The target is a DUF4258 domain-containing protein from Euryarchaeota, possibly just one domain of it.

Target sequence: MEIYLTEHAKLRLKERNIELNEVVNIIKNPKMKFYDIRNRHLIAIGEREKKEGHYLIIAYDRVREGVEVVTVIDTSKSLEKIVSNRVNNARWIRL

Starting minibinder sequence: MTVIEQIIDEIKTHSGASQPIAKLLISVLEKNKGSKKMKALAKLKKVESALKKALKSDDEDASVSVVFGGAADLAEIFGVNLNQ

Computed backbone of the complex, before any changes:
């Protein structure tokens, strides 16, 4: 499975000091998975291994040879609140 | 139950099954009659073709993207609000 990054995603990984392997691991085994029906992306959420109390929210597309990571968000906010807001507004469909 | 809710429920119940989802979408289009029917039928053909390919390769991310992306496209064609 090939992993592609948009320019935006590359900048976010650099800014937040996020290793590509951490992103790949979360895509392969997410804590939670959604489809963002508004923006038309797959969403994978996982706990950060080396930053306690933080989650990565990864927006990605399935492309011909693999996946393309569109953006990554590092957050320490309550995951329950974030997910509830997005699902209640019918933006994310739980997979 | 909205069209989109039926699609979502069907996917969650039969995640690997392409034909029940396609039949559900066609059934809804027939009931809702179609000043926009031709555009919607063209979209359903593309969804079915892409889903068949994704299922043949056992590509769950592709099949999910095709079905939910297709559902979003149909909602736009019919002016259906996905936020209920």
């Amino acid at each position: 499975m090939e992993i592609y990054l948009t320019e935006h995603a590359k900048l976010r990984l650099k800014e937040r000091n996020i290793e590509l392997n951490e992103v790949v691991n979360i895509i392969k085994n997410p804590k939670m998975k959604f489809y963002d029906i508004r923006n038309r992306h797959l969403i994978a959420i996982g706990e950060r291994e080396k930053k306690e109390g933080h989650y990565l929210i990864i927006a990605y597309d399935r492309v011909r040879e693999g996946v393309e990571v569109v953006t990554v968000i590092d957050t320490s906010k309550s995951l329950e609140k974030i997910v509830s807001n997005r699902v209640n507004n019918a933006r994310w469909i739980r997979l | 139950m909205t069209v989109i809710e039926q699609i979502i429920d069907e996917i969650k119940t039969h995640s690997g099954a392409s034909q029940p989802i396609a039949k559900l979408l066609i059934s809804v289009l027939e009931k809702n009659k179609g000043s926009k029917k031709m555009k919607a039928l063209a979209k359903l053909k593309k969804v079915e073709s892409a889903l068949k390919k994704a299922l043949k390769s056992d590509d769950e991310d592709a099949s999910v993207s095709v079905v939910f992306g297709g559902a979003a496209d149909l909602a736009e064609i019919f002016g259906v609000n996905l936020n209920q």

All structures and binding effects here are model predictions, so experiments might show something different.

What happens when A62R and S65R are made together in helix 4 of the binder? The pair is predicted to weaken binding greatly, and the starting design remains the current lead. The binder's A62 only grazes the target's R62, while its S65 lies loosely against the target's Y35, L42 and R62. The mutant has no reliable placement on the target. Long, positive side chains may be crowded here or repelled by the target's arginine, but the two mutations cannot be judged separately.

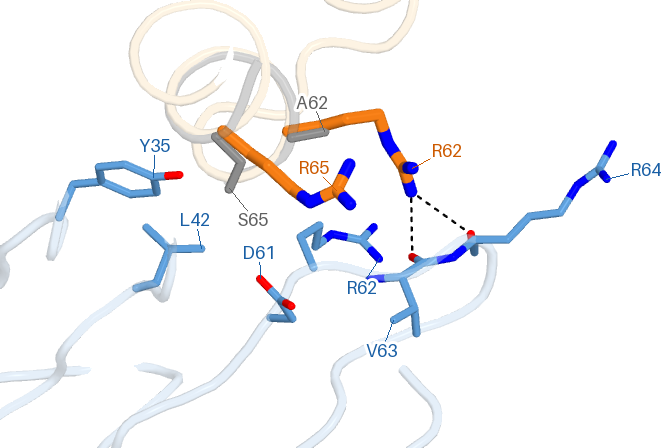
A62R and S65R are shown near the target's Y35, L42 and R62, with old side chains in gray, new ones in orange and target residues in blue. Dashes in these pictures mark polar contacts in a single prediction; the description keeps to bonds found in a majority of the models.

How does D73Y, further along helix 4, fare? It comes out behind in the prediction and is set aside. The binder's D73 forms a salt bridge with the target's R40, whereas tyrosine hardly reaches that arginine. Losing the charge pair, with little packing in return, probably accounts for the setback.

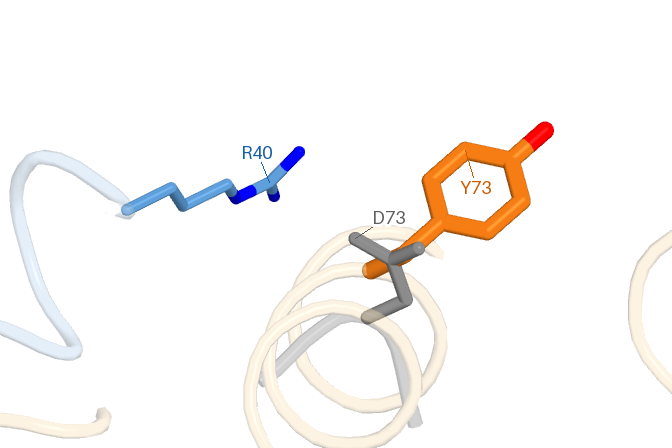
D73Y is shown with the target's R40.

What does S65F do in the same helix? The modelled interface deteriorates sharply. Serine's light contact with the target's Y35, L42 and R62 might suggest room for a large hydrophobic group, yet with phenylalanine the binder finds no dependable fit. A broad, rigid ring may be the wrong shape for this space.

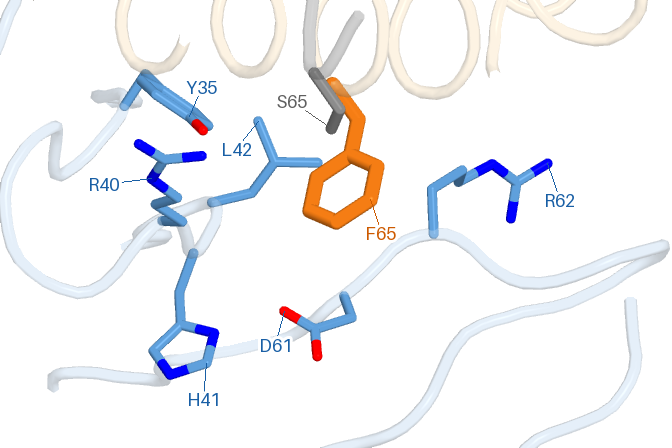
S65F is shown among the target's Y35, R40, L42 and R62.

What is the effect of D61T, at the start of helix 4? It is predicted to be very harmful. The binder's D61 makes a salt bridge with the target's K33, hydrogen-bonds to its Y60, and rests against its L42, Y60 and R62. With threonine, the binding arrangement becomes uncertain. Threonine can hydrogen-bond but has no charge, so the result suggests that the carboxylate helps anchor the binder.

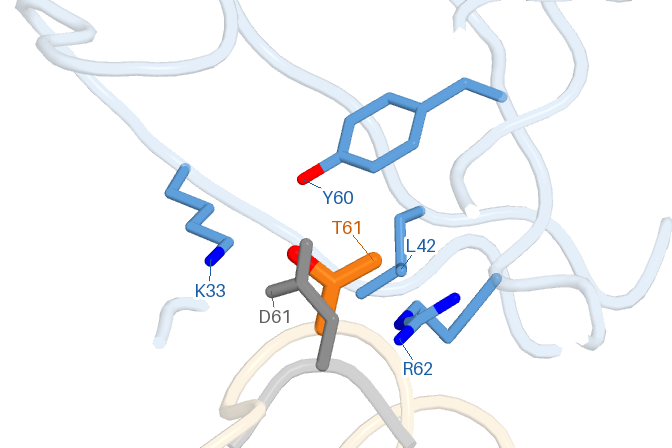
D61T, laid onto the earlier design's pose, is shown with the target's K33, L42, Y60 and R62.

How does the helix 4 pair A72R and D73E compare with the current lead? It falls far behind in the prediction. In the lead, the binder's A72 sits against the target's I37 and R40, and its D73 pairs with that same R40. The mutant cannot be placed with confidence. Glutamate preserves the negative charge, which makes the new arginine beside the target's R40 a plausible culprit, although neither mutation is tested alone.

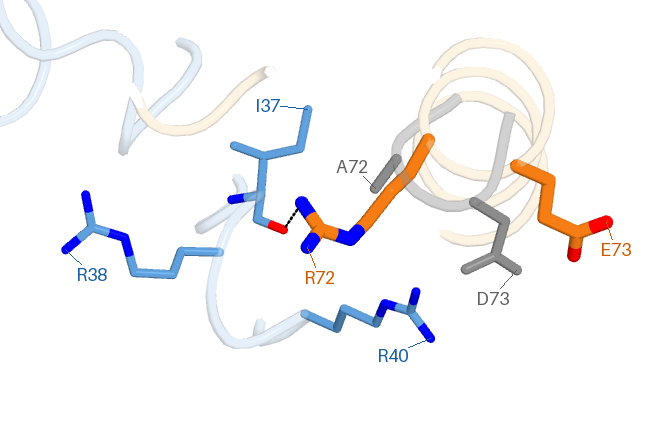
A72R and D73E are shown near the target's I37, R38 and R40.

What follows from D59Q, in the binder loop before helix 4? Predicted binding is much weaker. The binder's D59 lies against the target's R62 and forms a salt bridge with it, but the glutamine mutant has no well-defined position on the target. A neutral amide remains polar without offering a countercharge, which is the likely problem.

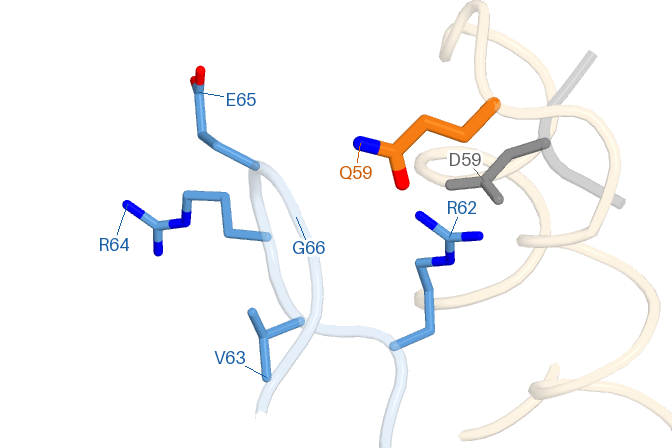
D59Q is shown beside the target's stretch from R62 to G66.

How does the binder respond to D61P? The modelled interface deteriorates, and the mutation is dropped. Proline keeps contact with the target's R62 but gives up aspartate's salt bridge to K33, hydrogen bond to Y60, and packing against L42 and Y60. The binder's V64 now reaches the target's L42, apparently too little to compensate. Proline is often tolerated in the first turn of a helix, which may be why it costs less than threonine, but neither supplies a negative charge.

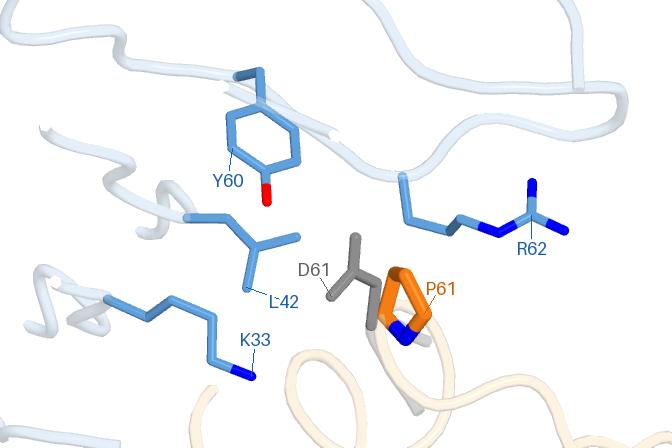
D61P is shown with the target's K33, L42, Y60 and R62.

What about D59K in the binder's loop? It is predicted to weaken binding severely. The salt-bridge partner of the target's R62 becomes a positive group that would tend to repel it, and no convincing complex emerges. Taken with D59Q, this suggests that the position needs a negative charge and that polarity alone is insufficient.

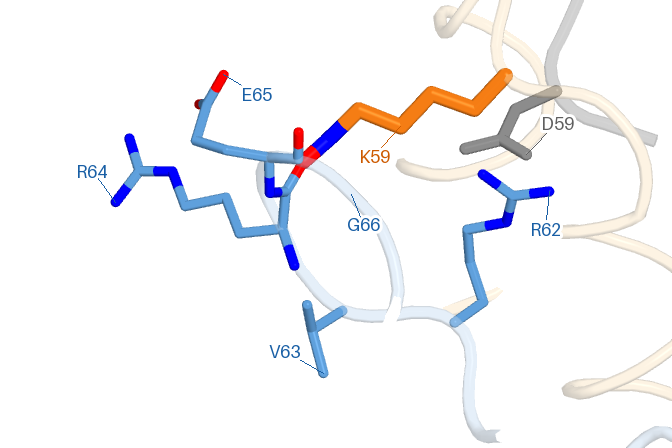
D59K is shown near the target's R62, V63, R64 and E65.

Where does F68N, in the middle of helix 4, leave the design? The mutant comes out far behind in the prediction. The binder's F68 nestles against the target's Y35 and I93, an aromatic and an aliphatic side chain on its strands. With asparagine, the model cannot settle the binder on the target. A small polar amide presumably leaves this hydrophobic surface poorly covered.

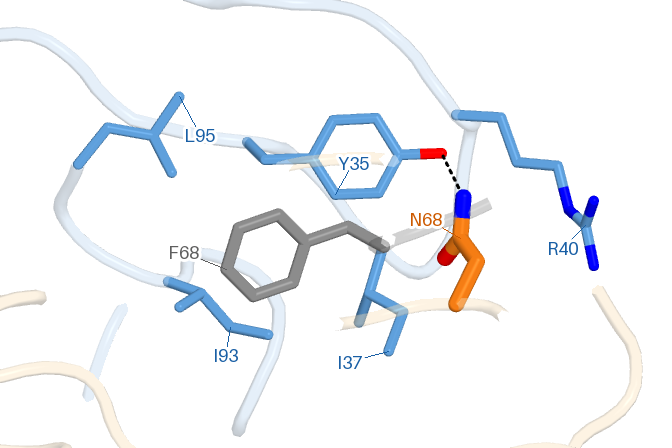
F68N is shown with the target's Y35, I37, I93 and L95.

What do S65Q and G70V do together in helix 4? They are predicted to strengthen binding, and this mutant becomes the current lead. Where serine barely meets the target, the binder's Q65 lies along the target's R62 and hydrogen-bonds to its backbone. Binder position 70 has no lasting target contact as either glycine or valine. Elsewhere, the binder's V64 gains contact with the target's L42, and its N83 hydrogen-bonds to the backbone of the target's W92.

Glutamine is slender, flexible and neutral, so it may fit where a ring or a positive charge does not. Valine could also help by making the helix less flexible than glycine does. Because the mutations arrive together, neither can take the credit alone.

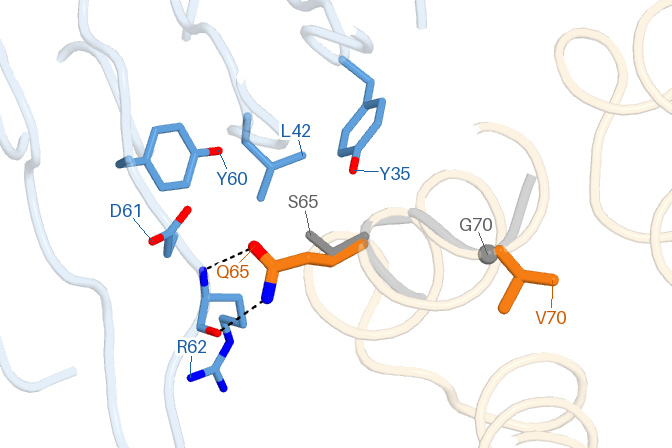
S65Q and G70V are shown with the target's Y35, L42, Y60 and R62.

How does E76A, also in helix 4, affect the current lead? It is predicted to be harmful and is not kept. The binder's E76 forms a salt bridge with the target's R40, while alanine makes no sustained contact. Although the binder's D73 also pairs with that arginine in the lead, the two acids do not appear to be redundant.

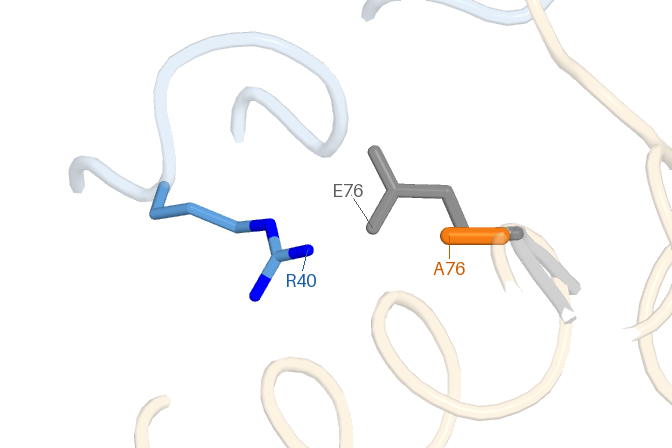
E76A is shown with the target's R40.

What happens with A72V on this helix? The mutant comes out behind in the prediction, so alanine stays. In the current lead, the binder's A72 contacts the target's R40, and valine reaches the target's I37 as well. The binder's S15 also gains a hydrogen bond to the backbone of the target's R94. However, the binder's V64 loses the target's Y35, and its Q65 shifts its packing from the target's R62 to the target's D61. In this sequence, the local gain may be outweighed by a poorer fit further along the helix.

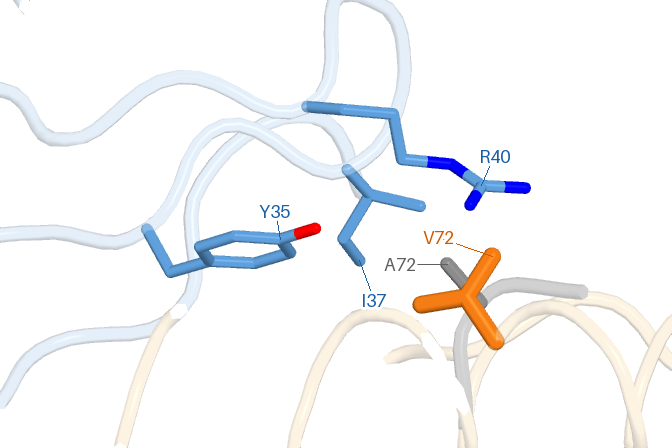
A72V is shown near the target's Y35, I37 and R40.

What does I21A, in the binder's helix 2, bring? The modelled interface improves, making this mutant the current lead, with S65Q and G70V retained. The binder's I21 rests on the target's I93, and alanine gives up that contact. In exchange, the binder's P20 meets the target's L95 and its F68 reaches the target's I37. Other contacts disappear: binder V64 with target L42, binder A72 with target R40, and the hydrogen bond from binder N83 to target W92. The smaller side chain may let the binder settle more comfortably, though this mix of gains and losses does not clearly explain the result.

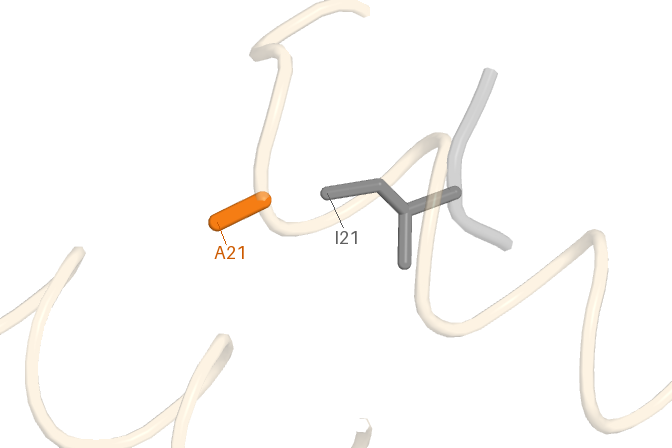
I21A is shown with the old binder laid onto the new pose and no target residue near enough to draw.

How does L24T, about a turn further along helix 2, turn out? The modelled interface deteriorates badly. The binder's L24 just brushes the target's I37 and I93, and threonine brushes only I93. Meanwhile, the binder's V64 and Q65 gain contact with the target's L42 and D61, respectively. These small shifts do not explain so large a drop. Leucine may support the binder's own fold, a role less suited to a short, polar residue that favors helices less.

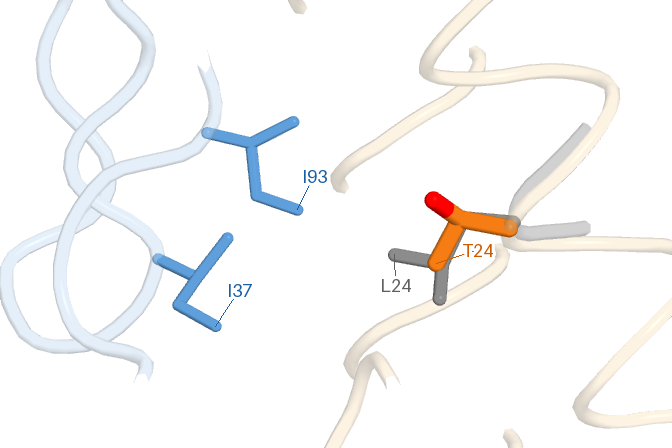
L24T is shown with the target's I37 and I93.

What comes of G16S, in the binder loop before helix 2? It is predicted to weaken binding, and glycine is retained. Neither residue holds a contact with the target, but the surroundings rearrange. The binder's P20 moves from the target's L95 to I93, its A17 takes up L95, and its A72 backbone hydrogen-bonds to the target's R40. The binder's F68 and N83 lose the target's I37 and A90, respectively. Glycine may allow a loop shape that serine disfavors, so the effect is probably indirect.

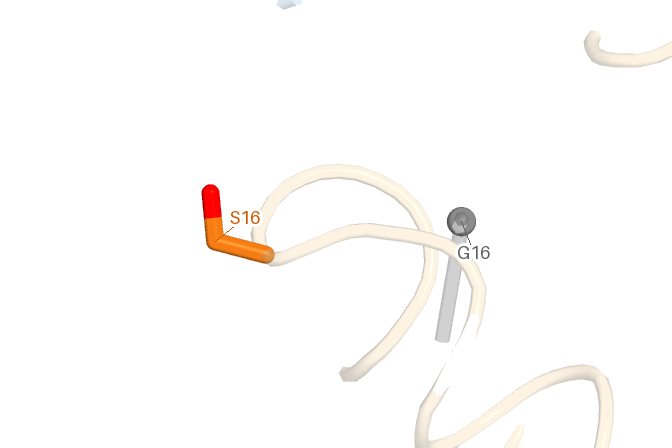
G16S is shown with the old binder laid onto the new pose and no target residue within drawing range.

How do D59E in the binder's loop and Q65Y in helix 4 perform as a pair? Together they are predicted to be very harmful. In the current lead, both positions engage the target's R62, D59 through a salt bridge and Q65 through packing and a hydrogen bond to its backbone. The mutant has no trustworthy bound arrangement. Tyrosine recalls the ring of S65F and may fit just as poorly, but glutamate's extra length could also upset the salt bridge.

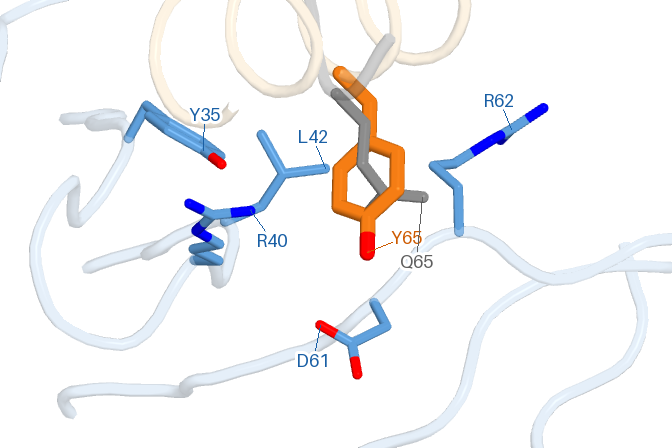
Q65Y is shown among the target's Y35, R40, L42 and R62.

What does A72V do in a binder that now carries I21A? Here it is predicted to strengthen binding, and the mutant becomes the current lead. The binder's A72 contacts the target's I37, while valine spans both I37 and R40. The binder's N83 loses the target's A90, but the earlier disturbance at binder positions 64 and 65 does not recur. The two A72V mutants differ only at position 21, so trimming that side chain may let the binder sit in a way that accommodates valine.

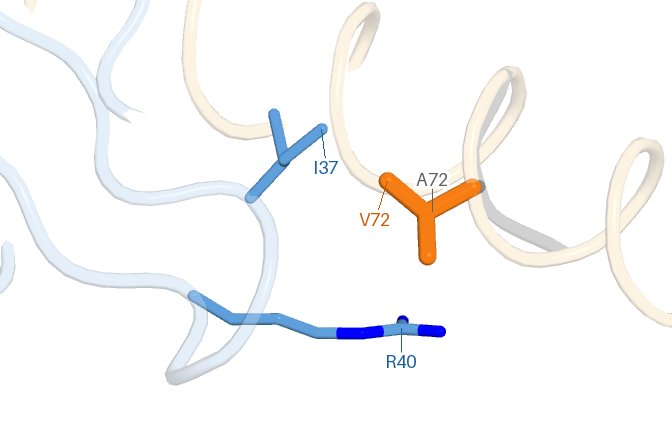
A72V is shown with the target's I37 and R40.

This mutant is the best design overall. It carries I21A, S65Q, G70V and A72V, has a confidently modelled interface, and comes out far ahead of the starting design in the prediction.

Final sequence: MTVIEQIIDEIKTHSGASQPAAKLLISVLEKNKGSKKMKALAKLKKVESALKKALKSDDEDASVQVVFGVAVDLAEIFGVNLNQ

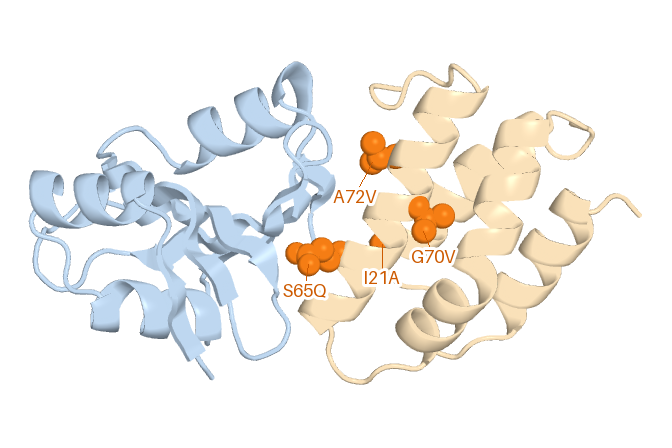
The final complex is shown with the target in pale blue, the binder in pale orange, and side chains that differ from the start as orange spheres.

For this target, the predictions favor a hydrophobic patch on helix 4 with acidic residues at both ends. At one end, the binder's D59 pairs with the target's R62, and its D61 engages the target's K33 and Y60. At the other, its D73 and E76 pair with the target's R40. Between them, the binder's aromatic F68 covers the target's Y35, I37, I93 and L95. The binder's P20 and V64 add packing on L95, and its L82 on I37.

The predictions also favor glutamine at binder position 65, where it reaches the backbone of the target's R62, though it is tested only alongside G70V. Valine suits position 72 once position 21 is alanine, and G16 and L24 are best preserved despite little direct contact. The changes to avoid are removing the acidic groups, putting positive charges near the target's arginines, placing an aromatic ring at position 65, and exchanging F68 for a small polar residue.